# Tuning a nanobody against a RelE/ParE family toxin

The target was a type II toxin-antitoxin system RelE/ParE family toxin from Alphaproteobacteria.

Target sequence: MTRALKFRPAARRNVKRLAVFLGEAPESIADALIRKLENETDRLRRTPFIGRPLRDTPLREWITRYGRSAYVIRYTVSDKAVTIVRLWHGKENRPR

Starting nanobody, numbered sequentially: EVQLVESGGGLVQAGGSLRLSCVASGIDAEDSFVAWYRQPPGNERDWVATITGEDTFYADSVKGRFTVSRDNAKNTLYLQMNSLEPEDTATYYCWDEEFDIWGQGTLVTVSS

Modelled complex:
Amino acid sequence: MTRALKFRPAARRNVKRLAVFLGEAPESIADALIRKLENETDRLRRTPFIGRPLRDTPLREWITRYGRSAYVIRYTVSDKAVTIVRLWHGKENRPR
Amino acid sequence: EVQLVESGGGLVQAGGSLRLSCVASGIDAEDSFVAWYRQPPGNERDWVATITGEDTFYADSVKGRFTVSRDNAKNTLYLQMNSLEPEDTATYYCWDEEFDIWGQGTLVTVSS
Repeated sequence: MTRALKFRPAARRNVKRLAVFLGEAPESIADALIRKLENETDRLRRTPFIGRPLRDTPLREWITRYGRSAYVIRYTVSDKAVTIVRLWHGKENRPR
Repeated sequence: EVQLVESGGGLVQAGGSLRLSCVASGIDAEDSFVAWYRQPPGNERDWVATITGEDTFYADSVKGRFTVSRDNAKNTLYLQMNSLEPEDTATYYCWDEEFDIWGQGTLVTVSS
């Protein structure tokens, strides 16, 4: 049974912020980042346990690279869904 | 300003039940990732349960006994604790992942 892929509202806001954060980049680079993130989240839907589990939470993190930057995807796995909770650029502060 | 306020703790006999509340302000509980933690006397804080959207997650030690839920109209999260045991004695906290904010805690004491 294939899990659904869901995005929490914060994750949707994170995608928009990442696009603005890269606002000096060519439009083609922003589009390519969005496609990369879509592919990585779909990969997590199919192989959800590759991300590192965070201690004392149901959260996992997967780190992916695009260009010279790292991007962090924080998510949960239930029987029915992989839910993307937050996304960060590797240089952003994030709750631990 | 984001705040979480727990309530509903107290003294209960083993086998009993309590419902804890976590009232959120400054965030929309429906859109939040909120977890319940507990700190037993003299011990570290342990994860208990999480609700995010429609998904719930539980520590093995509380599965089948505790239920986390949300009332969006009241912007409040609940932890229903059934079949309580003395080992459940702790100060219970709610925590929000997005803002890294904790409540002040509510004490639950389970007597034998």

Every structure and binding outcome here was computed, and none was measured.

## 1. F57I

The binder's F57, in CDR2, lay against target P58, T76, V77 and S78. Under F57I, predicted affinity hardly moved, so the starting design remained the incumbent. Isoleucine kept only the S78 contact, while binder Y37 and W95 picked up packing on target D56 and L59. Those gains may have offset losing the ring.

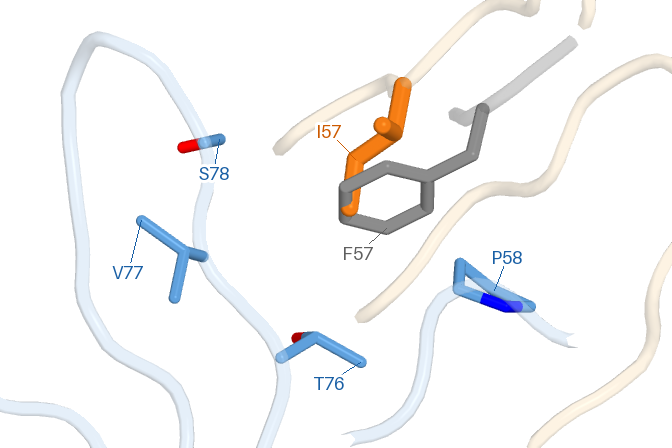
F57I beside target P58, T76, V77 and S78, with the old side chain gray, the new one orange and target residues blue. In every panel, a dashed line is a polar contact in that particular model; a bond that most other predictions lack is treated as absent in the text.

## 2. G53Q/E97Y

Binder G53 (CDR2) grazed target R8, and E97 (CDR3) formed salt bridges with target R74 and R86. The G53Q/E97Y mutant showed greatly reduced predicted binding and had no reliable pose. Crowding at 53 or lost charge pairing at 97 could have been responsible, but the pair could not separate them.

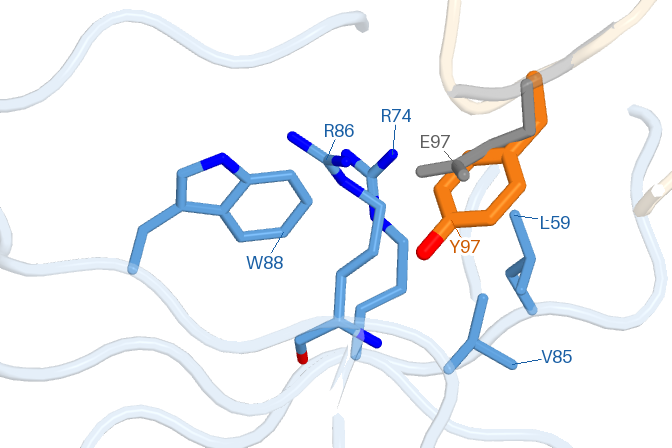
E97Y laid onto the incumbent's pose, near target R74, V85 and R86.

## 3. T50P

T50, in the binder's CDR2, rested on target P58. What T50P did, basically, was cut predicted binding sharply, leaving the pose uncertain. Proline lacks a backbone NH and restricts the chain, so it may have distorted the strand leading into CDR2.

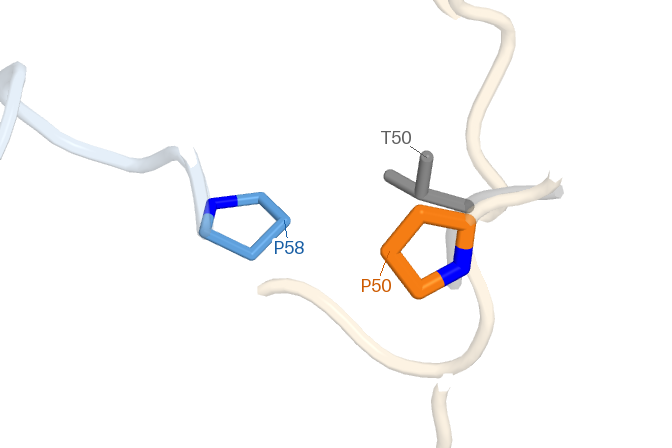
T50P next to target P58.

## 4. D31K/E97S

Binder D31 (CDR1) touched target P9, while E97 paired with target R74 and R86. With D31K/E97S, modelled binding came out far weaker than for the incumbent, with no dependable pose. Removing two acids and adding a lysine probably suited this arginine-rich surface poorly, though neither change could be blamed individually.

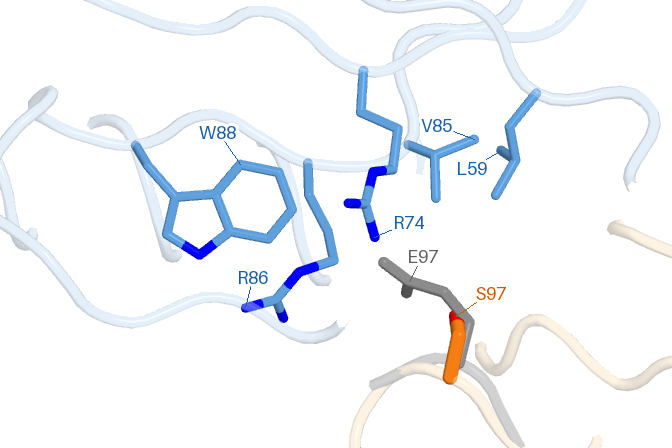
E97S laid onto the incumbent's pose, near target R74, R86 and W88.

## 5. D31V

Here only binder D31, the neighbor of target P9, was replaced. The predicted interaction was essentially unaffected, and the incumbent stayed. Valine sat against target A10, and binder Y37 moved its hydrogen bond from the backbone of target D56 to that of R55. The charge at 31 seemed dispensable in this background.

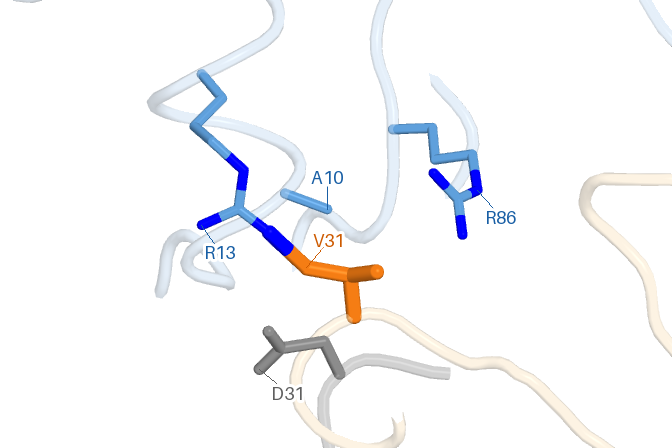
D31V near target A10, R13 and R86, with the old binder laid onto the new pose.

## 6. F33R/G53Q

The binder's F33 (CDR1) nestled among target P58, L59, T76 and V85, and G53 just reached target R8. For complex formation, F33R/G53Q meant a large predicted loss, and no pose could be trusted. Arginine would plausibly be unwelcome on that mostly nonpolar patch, but G53Q, shared with mutant 2, was also a suspect.

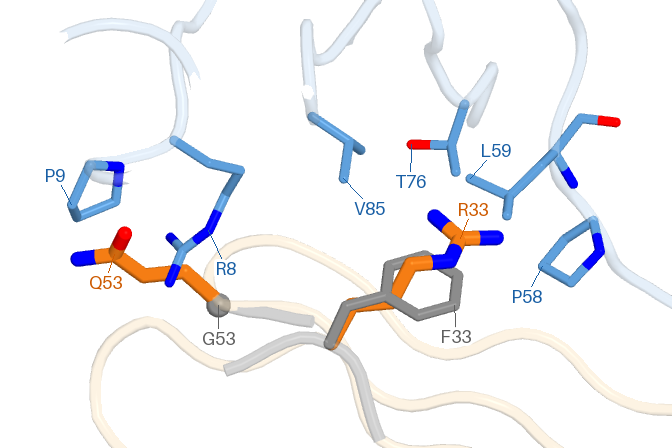
F33R/G53Q laid onto the incumbent's pose, near target R8, P58, L59, T76 and V85.

## 7. F33W

This change gave binder F33 a larger ring for its patch around target L59 and V85. Under F33W, predicted affinity moved downward, and the placement became unreliable. Tryptophan may simply have been too bulky for the space.

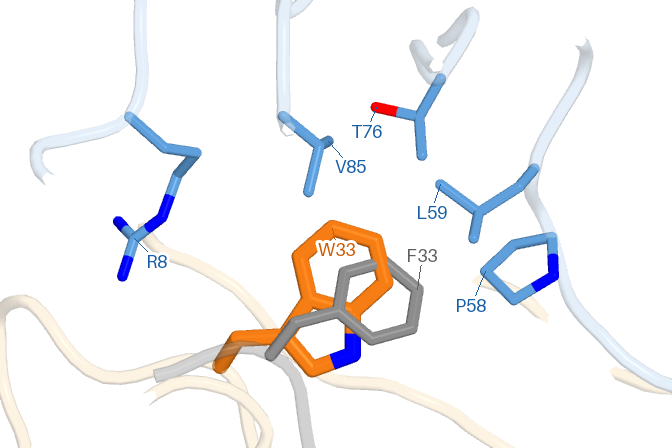
F33W among target R8, P58, L59, T76 and V85.

## 8. E97M

Binder E97, the partner of target R74 and R86, became methionine. The E97M mutant showed much poorer predicted binding, without a credible pose. Methionine has similar reach but no charge or strong hydrogen-bonding group, suggesting that a flexible, greasy chain could not replace the salt bridges.

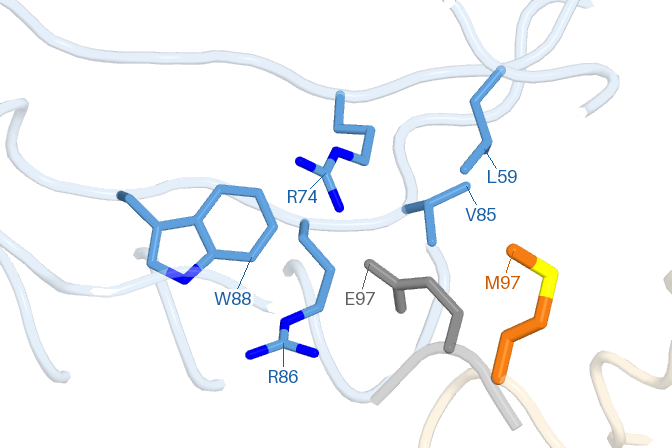
E97M near target L59, R74, V85 and R86.

## 9. E97K

This mutant reversed the charge of binder E97 opposite target R74 and R86. What E97K did was lower predicted binding steeply, and the pose was unresolved. Repulsion from the arginines was a likely contributor, although neutral methionine had fared very poorly too.

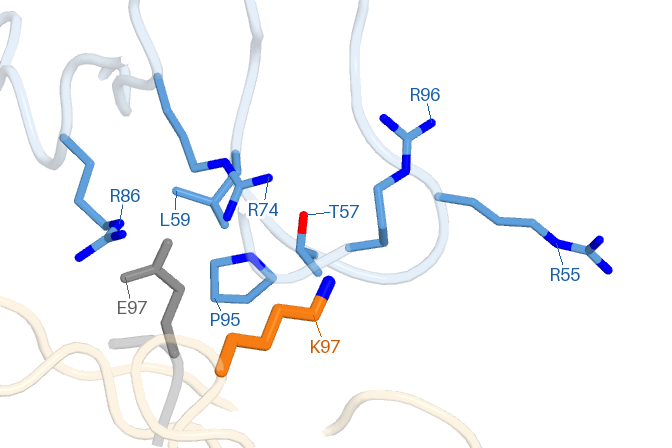
E97K laid onto the incumbent's pose, near target R55, R74 and R86.

## 10. F33I

Isoleucine replaced the binder's F33 ring over target P58, L59, T76 and V85. With F33I, modelled binding came out about equal to the incumbent's, and the change was not kept. I33 touched only V85, but binder W95 gained target L59, and binder D31 took over from E98 in pairing with target R13. A smaller hydrophobe seemed tolerable, perhaps because its neighbors compensated.

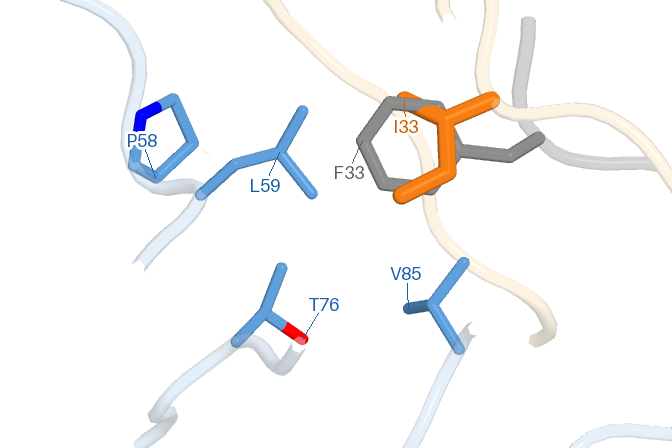
F33I beside target P58, L59, T76 and V85.

## 11. F57P

Binder F57, which covered target P58 and T76 through S78, became proline. The predicted interaction suffered badly, and no convincing pose emerged. Since isoleucine had been tolerated, backbone distortion was a likelier cause than losing the ring alone.

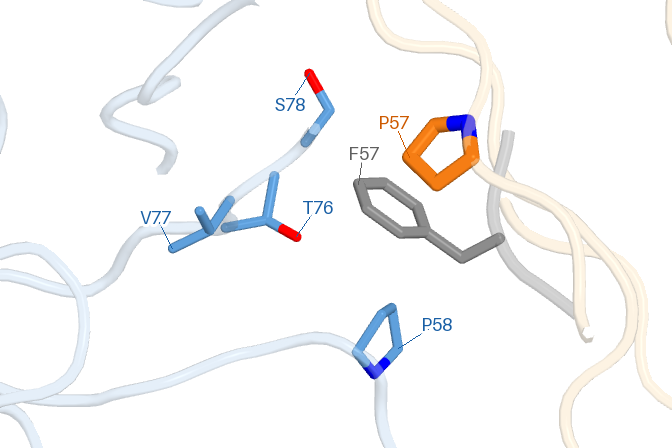
F57P facing target P58, T76, V77 and S78.

## 12. D55L

The binder's D55, in CDR2, made a hydrogen bond to target T83. D55L brought a large predicted loss in complex formation, with no trustworthy pose. Leucine cannot make that side-chain bond, and it may also have suited the CDR2 turn less well.

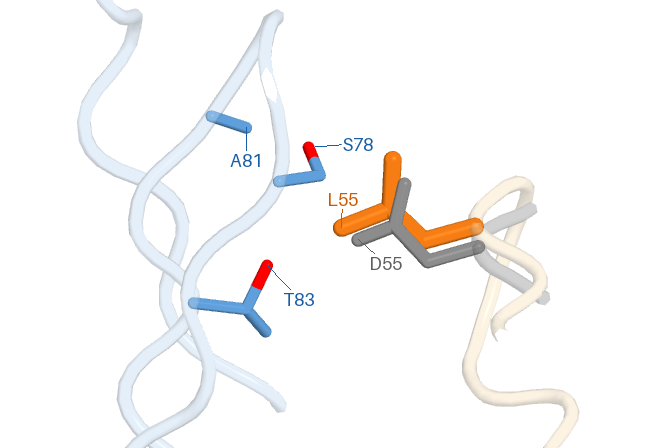
D55L near target S78, A81 and T83.

## 13. F57D

An acid replaced binder F57 against target P58, T76, V77 and S78. Under F57D, predicted affinity fell, and the pose was doubtful. Aspartate would be costly to shield from water on this uncharged patch, which could explain why isoleucine did better.

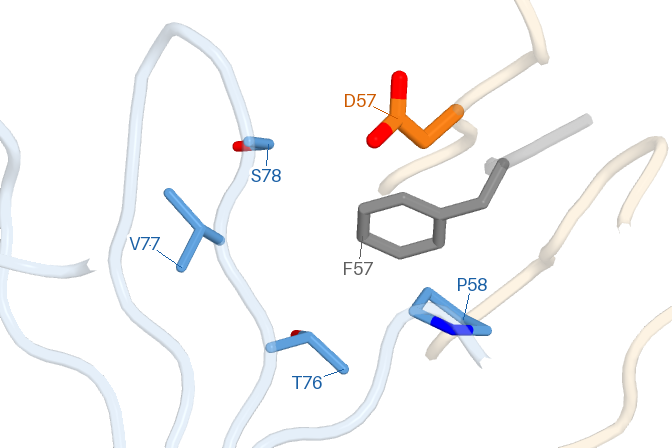
F57D opposite target P58, T76, V77 and S78.

## 14. D55W

Binder D55, hydrogen-bonded to target T83, became tryptophan. The D55W mutant showed severely reduced predicted binding and could not be placed reliably. Together with D55L, this suggested that a larger hydrophobe was a poor substitute for the small polar group.

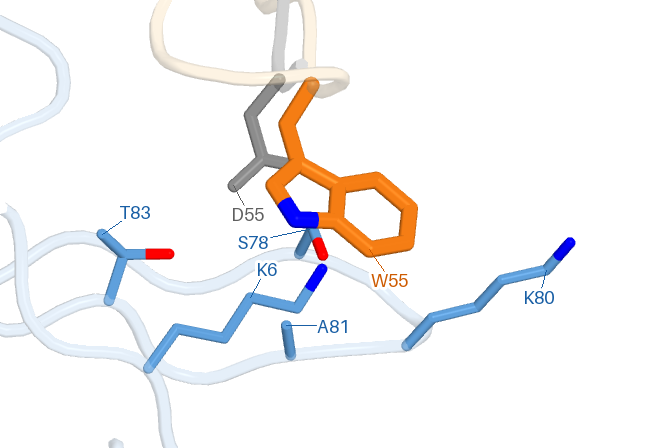
D55W near target K6, S78, K80 and T83.

## 15. S32R

S32, in the binder's CDR1, only brushed target R8. What S32R did was boost predicted binding, making this mutant the incumbent.

R32 itself still made only glancing contact with R8, and the differences lay elsewhere. Binder D31 left target P9 and formed a salt bridge with R8, while binder E97 and E98 gained backbone hydrogen bonds to target R86. Binder E30 lost its backbone bond to R8, and F33 came off target P58. The benefit was probably indirect, through repositioned loops, though the contacts did not show how arginine caused it.

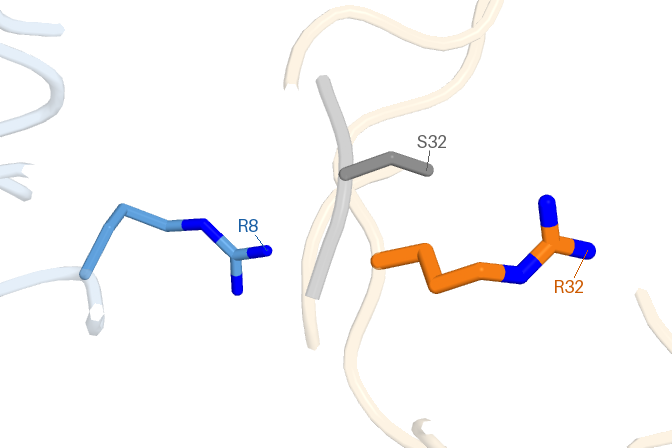
S32R alongside target R8.

## 16. E98D

Binder E98 (CDR3) now had a salt bridge with target R13 and a backbone hydrogen bond to target R86. With E98D, modelled binding came out weaker than for the incumbent, so S32R alone was retained. The shorter acid kept the backbone bond but paired with target R8 instead of R13. That exchange may have been unfavorable in this setting, though the contacts alone did not explain the drop.

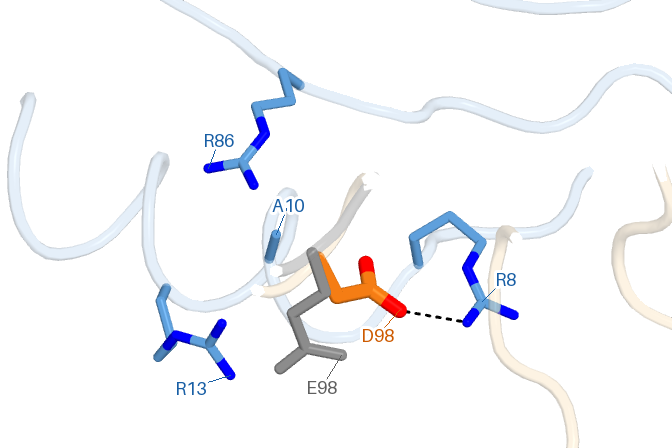
E98D among target R8, A10, R13 and R86.

## 17. T52I/E98D

Binder T52 (CDR2) skimmed target R8, while E98 engaged target R13 and R86. The predicted interaction benefited from T52I/E98D, and both changes joined S32R in the new incumbent.

I52 pressed against target R8 and T76, while binder F33 gave up T76. D98 again paired with R8, this time without the backbone bond to R86. Because E98D alone had hurt, the comparison pointed to T52I, whose extra nonpolar surface probably filled the interface better. T52I was never tried alone, so cooperation between the changes remained possible.

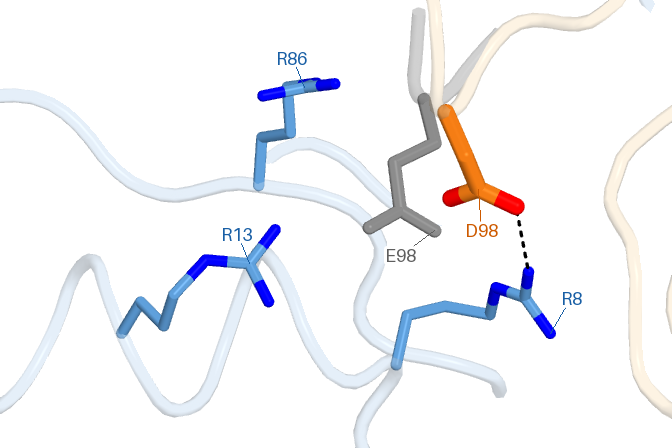
E98D from the T52I/E98D mutant, near target R8, R13 and R86.

## 18. E97Y

In the incumbent, binder E97 held target R86 through a salt bridge and a backbone hydrogen bond. E97Y produced a predicted gain in complex formation and was carried forward.

Tyrosine hydrogen-bonded to target R74 and lay against V85 and R86, while binder D98 added a salt bridge to R86. Binder D31 regained target P9, and F33 replaced I52 against target R8. Unlike methionine, tyrosine offered both a flat packing surface and a polar tip, and D98 plausibly took over the charge pairing. The same change had fared very poorly in mutant 2, which carried G53Q and lacked S32R/T52I/E98D. Either difference could have mattered.

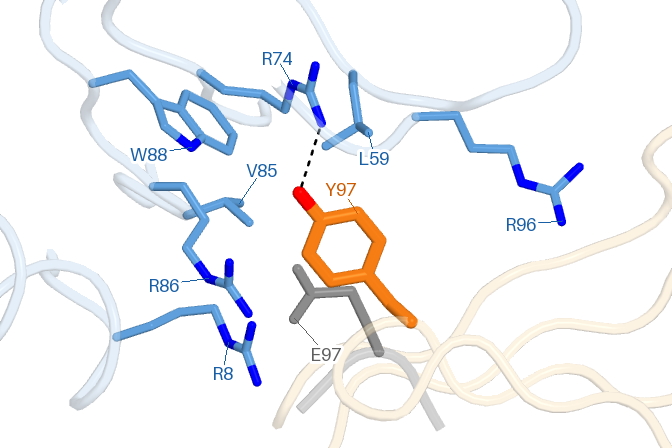
E97Y near target L59, R74, V85, R86 and W88.

## 19. D55S/D98N

Binder D55 now touched and hydrogen-bonded to target S78, and D98 bridged target R8 and R86. Under D55S/D98N, predicted affinity dropped steeply and the pose became uncertain, so the incumbent stood. Asparagine could not preserve the salt bridges, and serine may have been too short for S78, but their separate costs were unknown.

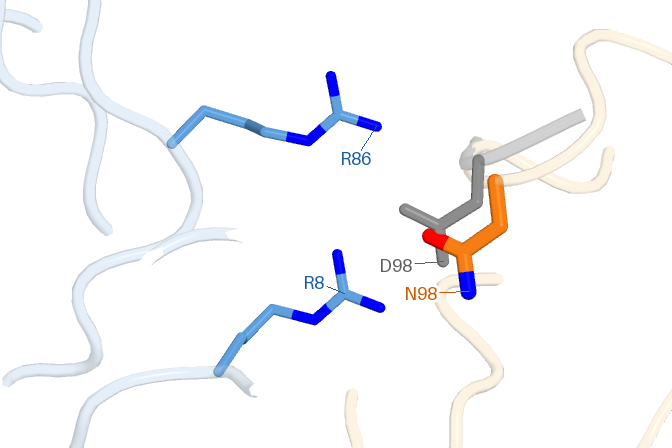
D98N laid onto the incumbent's pose, near target R8 and R86.

## What the predictions favor

The best design was S32R/T52I/E97Y/E98D, with a confidently modelled interface and far better predicted binding than the start.

Final sequence: EVQLVESGGGLVQAGGSLRLSCVASGIDAEDRFVAWYRQPPGNERDWVATIIGEDTFYADSVKGRFTVSRDNAKNTLYLQMNSLEPEDTATYYCWDYDFDIWGQGTLVTVSS

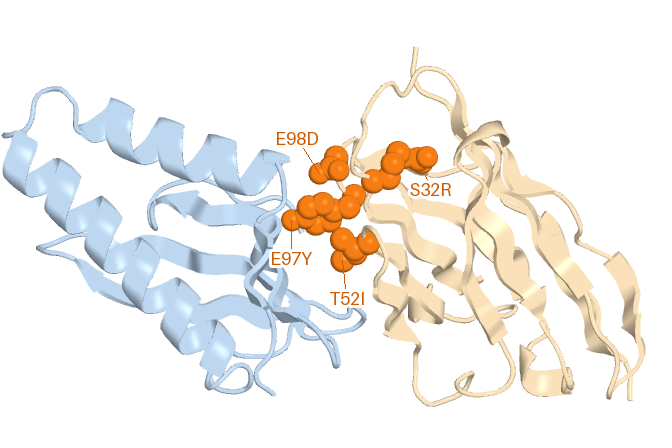
The final complex, with the target pale blue, the binder pale orange and the changed side chains as orange spheres.

The predictions favored a binder that met the target's arginines with acids and hydrogen bonds. Binder D31 paired with target R8, and D98 with R8 and R86, although aspartate at 98 had been a setback without T52I. Position 97 did well with glutamate early on and better with tyrosine once the other changes were in. R32 appeared to help indirectly.

The target's P58, L59, T76 and V85 surface favored moderately sized hydrophobes: isoleucine at binder position 52, and phenylalanine at 33 and 57, where isoleucine was tolerated in the starting design. Binder T50 and framework W47 also covered target P58, Y37 bonded to the backbone of target D56, and D55 supplied a small polar partner for target S78. Binder D46 remained near target D56, a possible repulsion that went untested.

The predictions argued against proline at binder positions 50 or 57, tryptophan at 33, aspartate at 57, large hydrophobes at 55, and methionine or lysine at 97. G53Q, F33R, D31K, E97S, D55S and D98N appeared only in pairs that fared poorly, so they were suspect without being individually ruled out.